# Fitting a helical minibinder to FliJ

A helical protein surface poses an awkward chemical problem. Its leucines and alanines offer shallow, oily patches, and a binder has to cover them while accommodating the charged side chains nearby. The target here was such a protein, flagellar FliJ from Micrococcales, and the binder was a 69-residue minibinder.

Target sequence: MKRSFSLAGLLRVREIQERAAAQRLSRAVIDAQHTEARDRSLRAHLSAVGSEAVDVRSLAALAAARVAGRTLLVDLTTLSELQKRTVDEARTEHAEARRAMRGLDRLAEAHALRMRTAELHAEQTELDEIGSRTSSTTTEDHA

Starting binder: MSEKKKEKALRHAYAILEALEAIRKNLAYNIEEYKEEGDDEGAEDAKKRREPVEDFIEAIKALIKELES

In silico complex, binder last:
């Protein structure tokens, strides 16, 4: 009983940990995808506003936008690389949490099987004893 | 992301927005000048140039909103 209660409590903790790891992984993936989408969008828009699209009075503004845009692209690329590492770390943590939870599930299943097997043996022994007493007791009202 | 890197990215994003708004303003002046001169081809060309600038302004505003959240 004490061992079964302790195992159930530990399984509950592992399930909570697995769920938290899954949530962290999901958030990390979403963040990485958003950054990559913003990187692609910025590159496309910088390319779409070419120097032929502006008059002479706008050339300085376009140059300023391009300088700031290239710097921002470096920052987004750096962030994307960090986010990929965070995804990899979250994926590893999630896999570990799942493995720990499945390990406890297998242990719980093995214990349940042993208990069921012992229960079946006890029932068969009881039935064998009842059958033997019934055969041996011919004239007495003795069960 | 660190707060320093986020603040740096925001400064550059706002610099882009400011520059694009200046370009948009200049295109608006050009469109009006072409109309006053009766140069329909020039006005139409300036209007076409405005489209990618407007699209970029919207995209950079969306990026700024994401970085501030």
């Amino acid at each position: 009983m004490k061992r079964s209660f302790s195992l159930a409590g530990l399984l509950r903790v592992r399930e909570i940990q697995e769920r938290a790891a899954a949530q962290r992984l999901s958030r990390a993936v979403i963040d990485a995808q958003h950054t990559e989408a913003r990187d692609r969008s910025l590159r496309a828009h910088l390319s779409a506003v070419g120097s032929e699209a502006v008059d002479v009075r706008s050339l300085a503004a376009l140059a300023a936008a391009r300088v700031a845009g290239r710097t921002l692209l470096v920052d987004l690329t750096t962030l994307s690389e960090l986010q990929k590492r965070t995804v990899d770390e979250a994926r590893t943590e999630h896999a570990e949490a799942r493995r720990a939870m499945r390990g406890l599930d297998r242990l719980a299943e093995a214990h349940a099987l042993r208990m069921r097997t012992a229960e079946l043996h006890a029932e068969q022994t009881e039935l064998d004893e009842i059958g033997s007493r019934t055969s041996s007791t011919t004239t007495e009202d003795h069960a | 992301m660190s707060e320093k890197k986020k603040e740096k990215a925001l400064r550059h994003a706002y610099a882009i927005l400011e520059a694009l708004e200046a370009i948009r303003k200049n295109l608006a002046y050009n469109i009006e000048e072409y109309k006053e001169e009766g140069d329909d081809e020039g006005a139409e060309d300036a209007k076409k140039r405005r489209e990618p600038v407007e699209d970029f302004i919207e995209a950079i505003k969306a990026l700024i909103k994401e970085l501030e959240s």

The binder's first helix lay along the target from roughly D55 to L79, while its second faced the stretch from R38 to A53. Each trial changed the best design so far, called the parent. Nothing was measured: every structure and outcome here is a computed prediction.

## 1. A9V+I23Y

Put simply, A9V+I23Y made the binder stick less tightly in the prediction. In the first helix, A9 had grazed the target's L72 and D75, and I23 had nestled against its S58, A61 and L62. The variant could not be placed reliably. Both changes added bulk, so crowding was plausible, but this trial could not separate their effects.

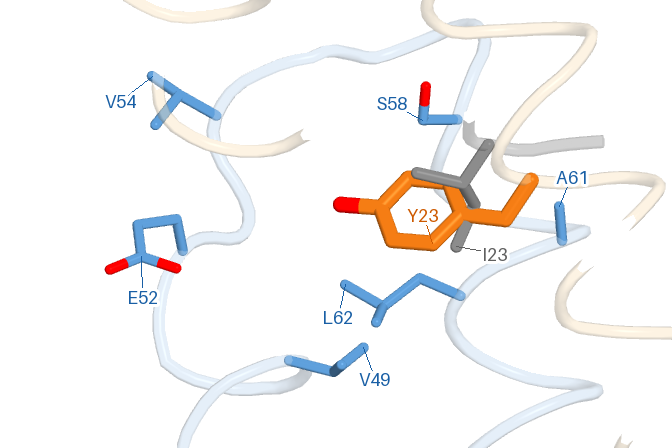
I23Y near the target's S58, A61 and L62, with the old side chain gray, the new one orange and target residues blue. Each close-up shows one of several predicted models, with close polar atoms joined by dashes; only those that persist from model to model count as bonds in the text.

## 2. A9V

Benchmarked against the parent, A9V alone ranked lower for predicted binding, again without a dependable binding geometry. Valine is wider than alanine and less comfortable in a helix, and either property might have mattered beside the target's L72 and D75. This change was enough to do harm without I23Y.

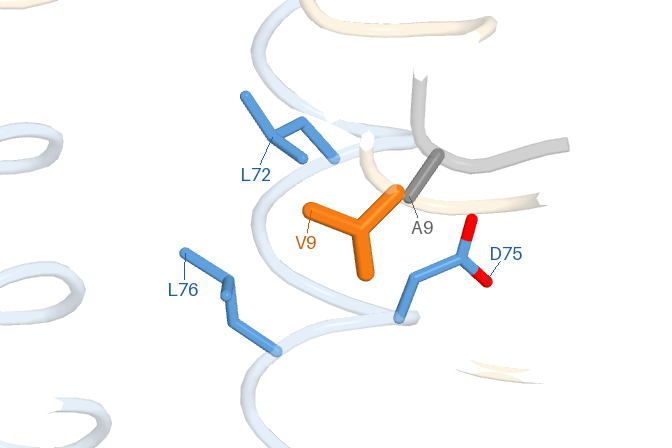
A9V beside the target's L72, D75 and L76.

## 3. E66S

Basically, E66S pushed predicted binding downward. E66, in the binder's second helix, had formed a salt bridge with the target's R38. Serine is short and uncharged, so it probably could not replace that pairing, though the modelled complex was too uncertain to show this.

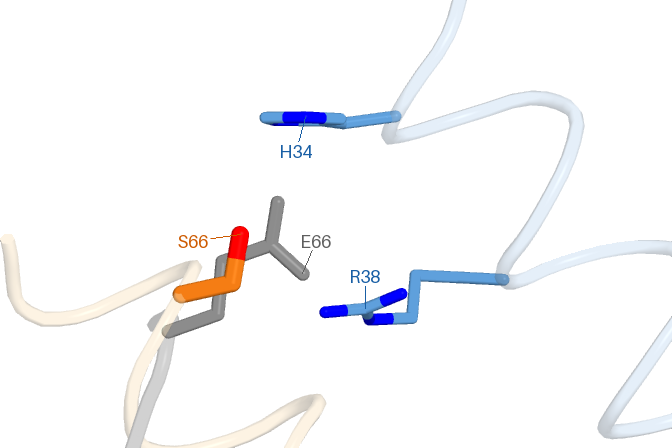
E66S with the target's H34 and R38.

## 4. R50K

The R50K variant was expected to bind far more strongly than the parent, and it took over that role. Neither arginine nor lysine at this second-helix position kept up any contact with the target. Elsewhere, the binder's E33 lost its salt bridge to the target's R57. The contacts did not explain this large gain.

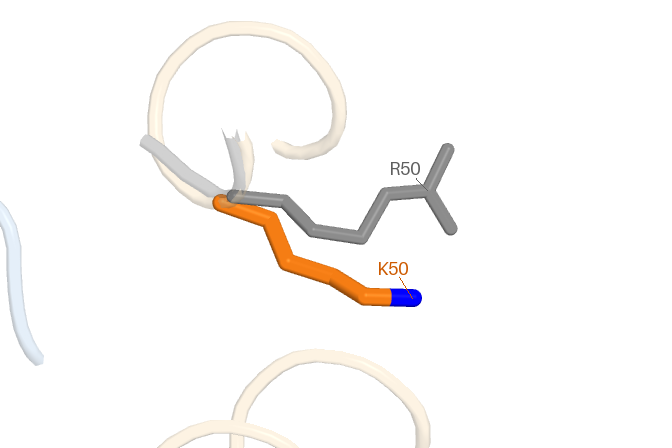
R50K, with no target residue close enough to draw.

## 5. I23L

I23L loosened the binder's predicted grip considerably. The parent's I23 had sat among the target's V54, S58, A61 and L62, whereas the leucine variant found no convincing placement. The two side chains are equal in size and similarly oily but branch at different carbons, which suggested that this patch was sensitive to shape.

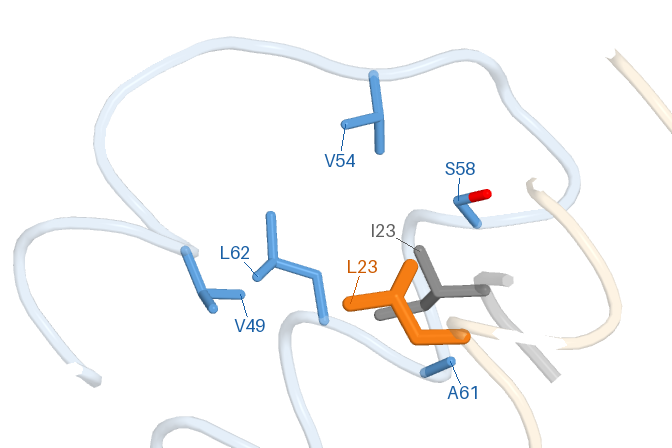
I23L among the target's V54, S58, A61 and L62.

## 6. F56K

Put simply, F56K made the modelled binder stick far less tightly. In the second helix, F56 had rested its ring against the target's L42, H45 and L46. The variant's position was unresolved, but a flexible, charged lysine would probably be a poor cover for this largely nonpolar patch.

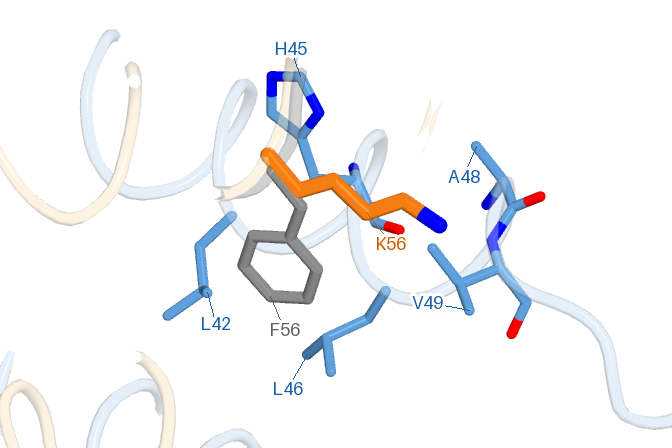
F56K laid onto the earlier design's pose, near the target's L42, H45 and L46.

## 7. L27I

Against the parent, L27I ranked far lower for predicted binding. The binder's L27 had only brushed the target's A53, and the variant had no trustworthy placement. So light a contact did not explain the loss. Isoleucine's branch near the backbone may have disturbed the binder's own first helix.

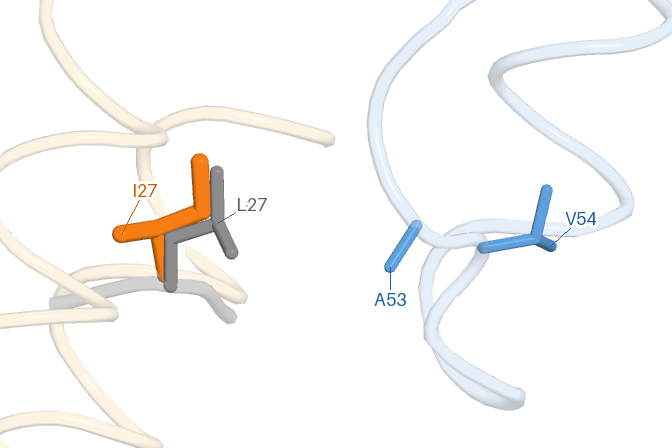
L27I next to the target's A53 and V54.

## 8. F56V

F56V drove computed binding sharply downward and left the complex poorly defined. Valine kept the position hydrophobic, but was probably too small to span the target's L42, H45 and L46 as phenylalanine had. Together with F56K, this suggested that the site favored a broad nonpolar surface.

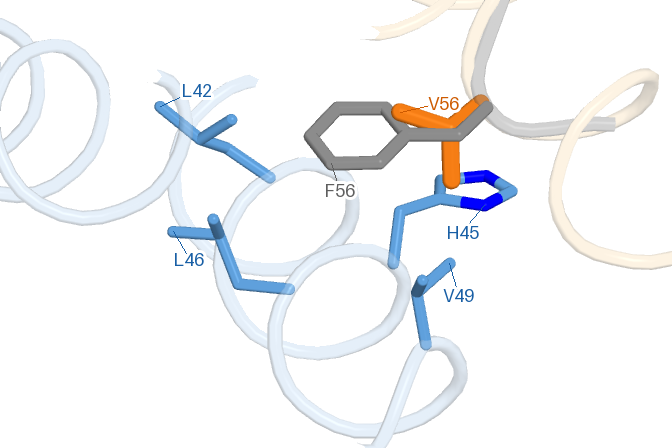
F56V laid onto the earlier design's pose, facing the target's L42, H45 and L46.

## 9. H12K

H12K was predicted to give stronger binding than the parent and was carried forward alongside R50K. In the first helix, H12 had leaned on the target's T71. Lysine kept that contact, extended to L72 and D75, and formed a salt bridge with D75. Its long carbon chain and charged tip seemed well matched to a spot where leucine and aspartate sat together.

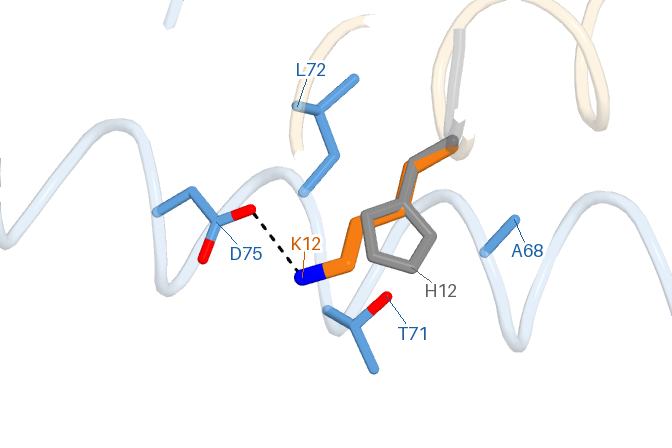
H12K with the target's T71, L72 and D75.

## 10. I16H

With I16H, the binder's modelled hold became much weaker. The first-helix residue I16 had fitted against the target's A68 and G69, where the helix surface is nearly bare. No reliable complex emerged with histidine, whose rigid, polar ring may have suited such close nonpolar contact poorly.

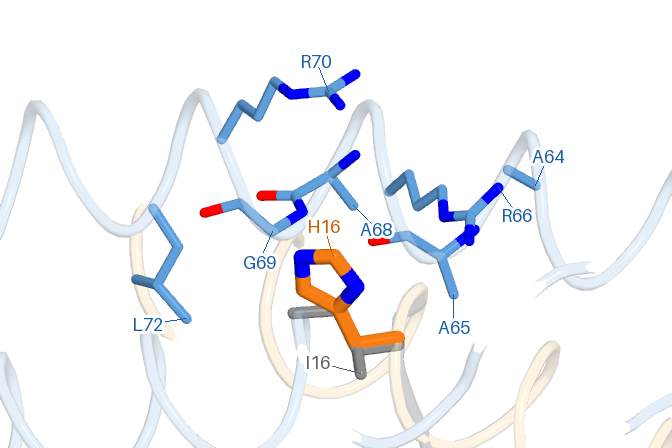
I16H laid onto the earlier design's pose, near the target's A68, G69 and L72.

## 11. L63V

Put simply, L63V left the binder sticking about as well as before in the prediction, and it was not kept. Both leucine and valine at this second-helix position touched the target's R38, although the binder's P52 lost contact with the target's A48. The smaller side chain apparently supplied enough surface here.

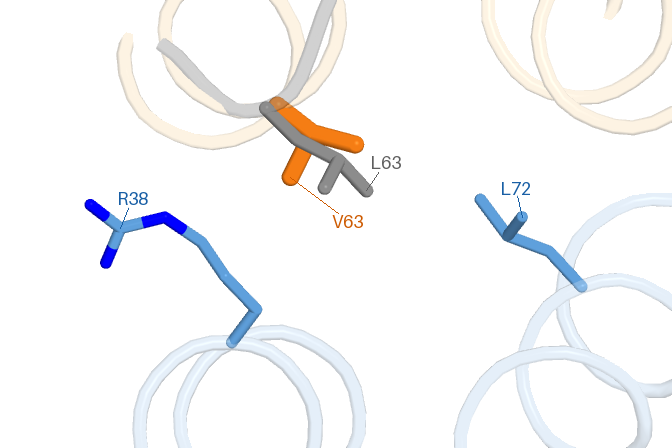
L63V near the target's R38 and L72.

## 12. A9S+I16K

Compared with the parent, A9S+I16K ranked lower for predicted binding. S9 lost alanine's light touch on the target's L72 and D75. K16 left the target's A68 and G69 for T71 and a salt bridge with D75, and the binder shifted.

Its L20 now met the target's A68, and its I23 reached A64 and A65, but K12 lost its contacts with T71 and L72 and its bridge to D75. The new salt bridge thus replaced an existing one. Lysine may have pulled the helix out of register, though A9S could also have contributed.

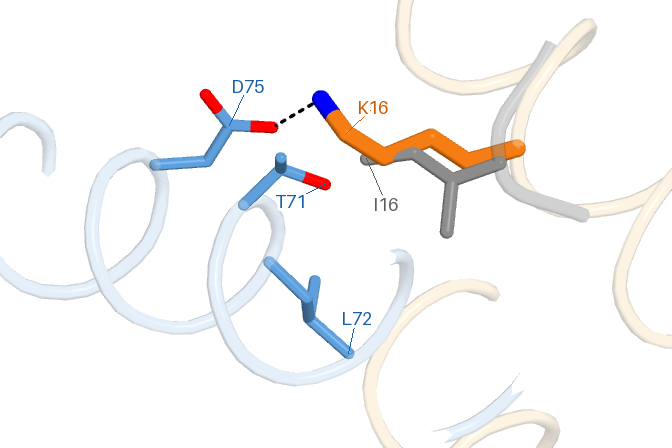
I16K near the target's T71, L72 and D75, with the old binder laid onto the new pose.

## 13. A62S+E66Q

A62S+E66Q moved predicted binding down. The binder's A62 had skimmed the target's R38, while S62 made no lasting contact. Q66 still touched R38 and hydrogen-bonded to it, but the salt bridge was gone. The binder's K5 also gained contact with the target's L82. As with E66S, losing the negative charge was a plausible cause, although A62S was never tested alone.

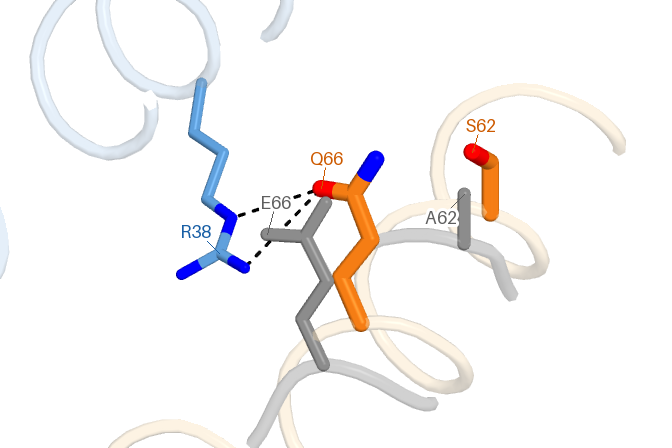
E66Q and A62S beside the target's R38.

## 14. I23V

The I23V variant was expected to bind more weakly than the parent. Valine retained the target's S58, A61 and L62 but no longer reached V54. Elsewhere, the binder's L20, Y29 and F56 gained contacts with the target's A65, R57 and V49, respectively, while its A19 lost A61 and its V53 lost V49. Taken with I23L, this suggested that both isoleucine's reach and its branching mattered.

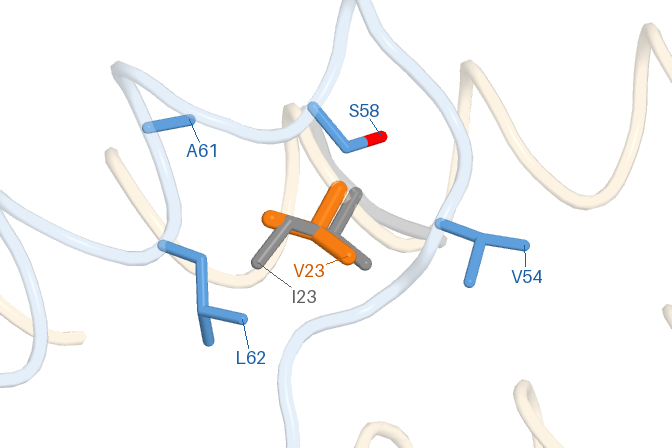
I23V facing the target's V54, S58, A61 and L62.

## 15. N30S+L63F

N30S+L63F tightened the binder's predicted grip, and this variant became the parent. In the first helix, S30 kept asparagine's hydrogen bond to the target's D55 and added another to R57, while the binder's E33 regained its salt bridge with R57. F63 kept leucine's contact with the target's R38 and also reached L72 and L76.

A small hydroxyl plausibly suited the polar spot, and a larger ring could cover more nonpolar surface. Neither change was tested alone, so the credit belonged to the pair.

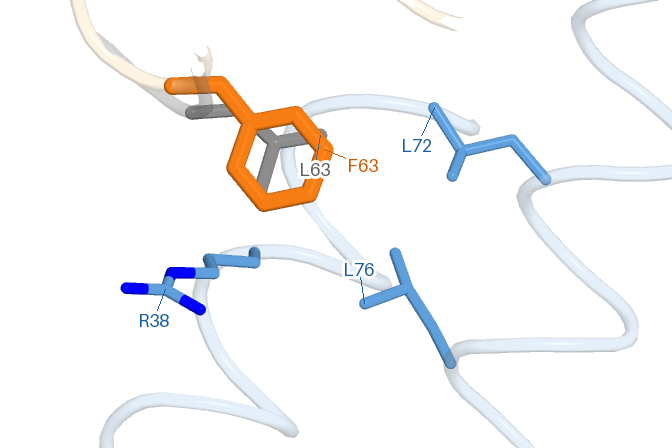
L63F with the target's R38, L72 and L76.

## 16. P52A+E66M

Put simply, P52A+E66M made the binder stick far less tightly in the model. The binder's P52 had rested on the target's A48, whereas A52 only grazed V49. E66 had hydrogen-bonded to the target's H34 and paired with R38; methionine touched both but made neither polar interaction. That loss fitted the other changes at position 66, though removing proline may also have altered the second helix.

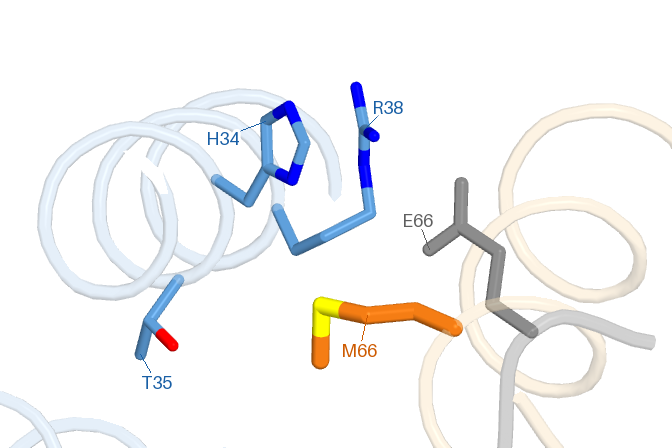
E66M near the target's H34, T35 and R38.

## What this target wants

The best design came from trial 15 and carried H12K+N30S+R50K+L63F. It had a confidently modelled interface and was predicted to bind far better than the starting binder.

Final binder: MSEKKKEKALRKAYAILEALEAIRKNLAYSIEEYKEEGDDEGAEDAKKRKEPVEDFIEAIKAFIKELES

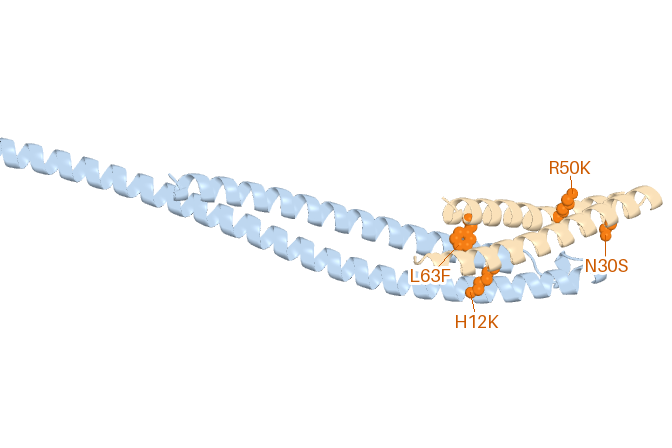
The final complex, with the target pale blue, the binder pale orange and side chains that differ from the start as orange spheres.

The predictions favored a closely fitted nonpolar center: binder I16 against the target's A68 and G69, I23 reaching from V54 to L62, and the broad F56 ring over L42, H45 and L46. Around it, they favored complementary charges, with binder K12 at the target's D75 and E66 at R38.

A small polar S30 beside the target's D55 and R57 and an aromatic F63 reaching L72 and L76 were favored as a pair. Lysine was strongly preferred to arginine at binder position 50, for reasons the interface did not reveal.

The predictions argued against polar replacements for the binder's I16, smaller or charged ones for F56, and removing the charge at 66. They also discouraged seemingly mild swaps at A9, I23 and L27, where staying hydrophobic was not enough to preserve modelled binding.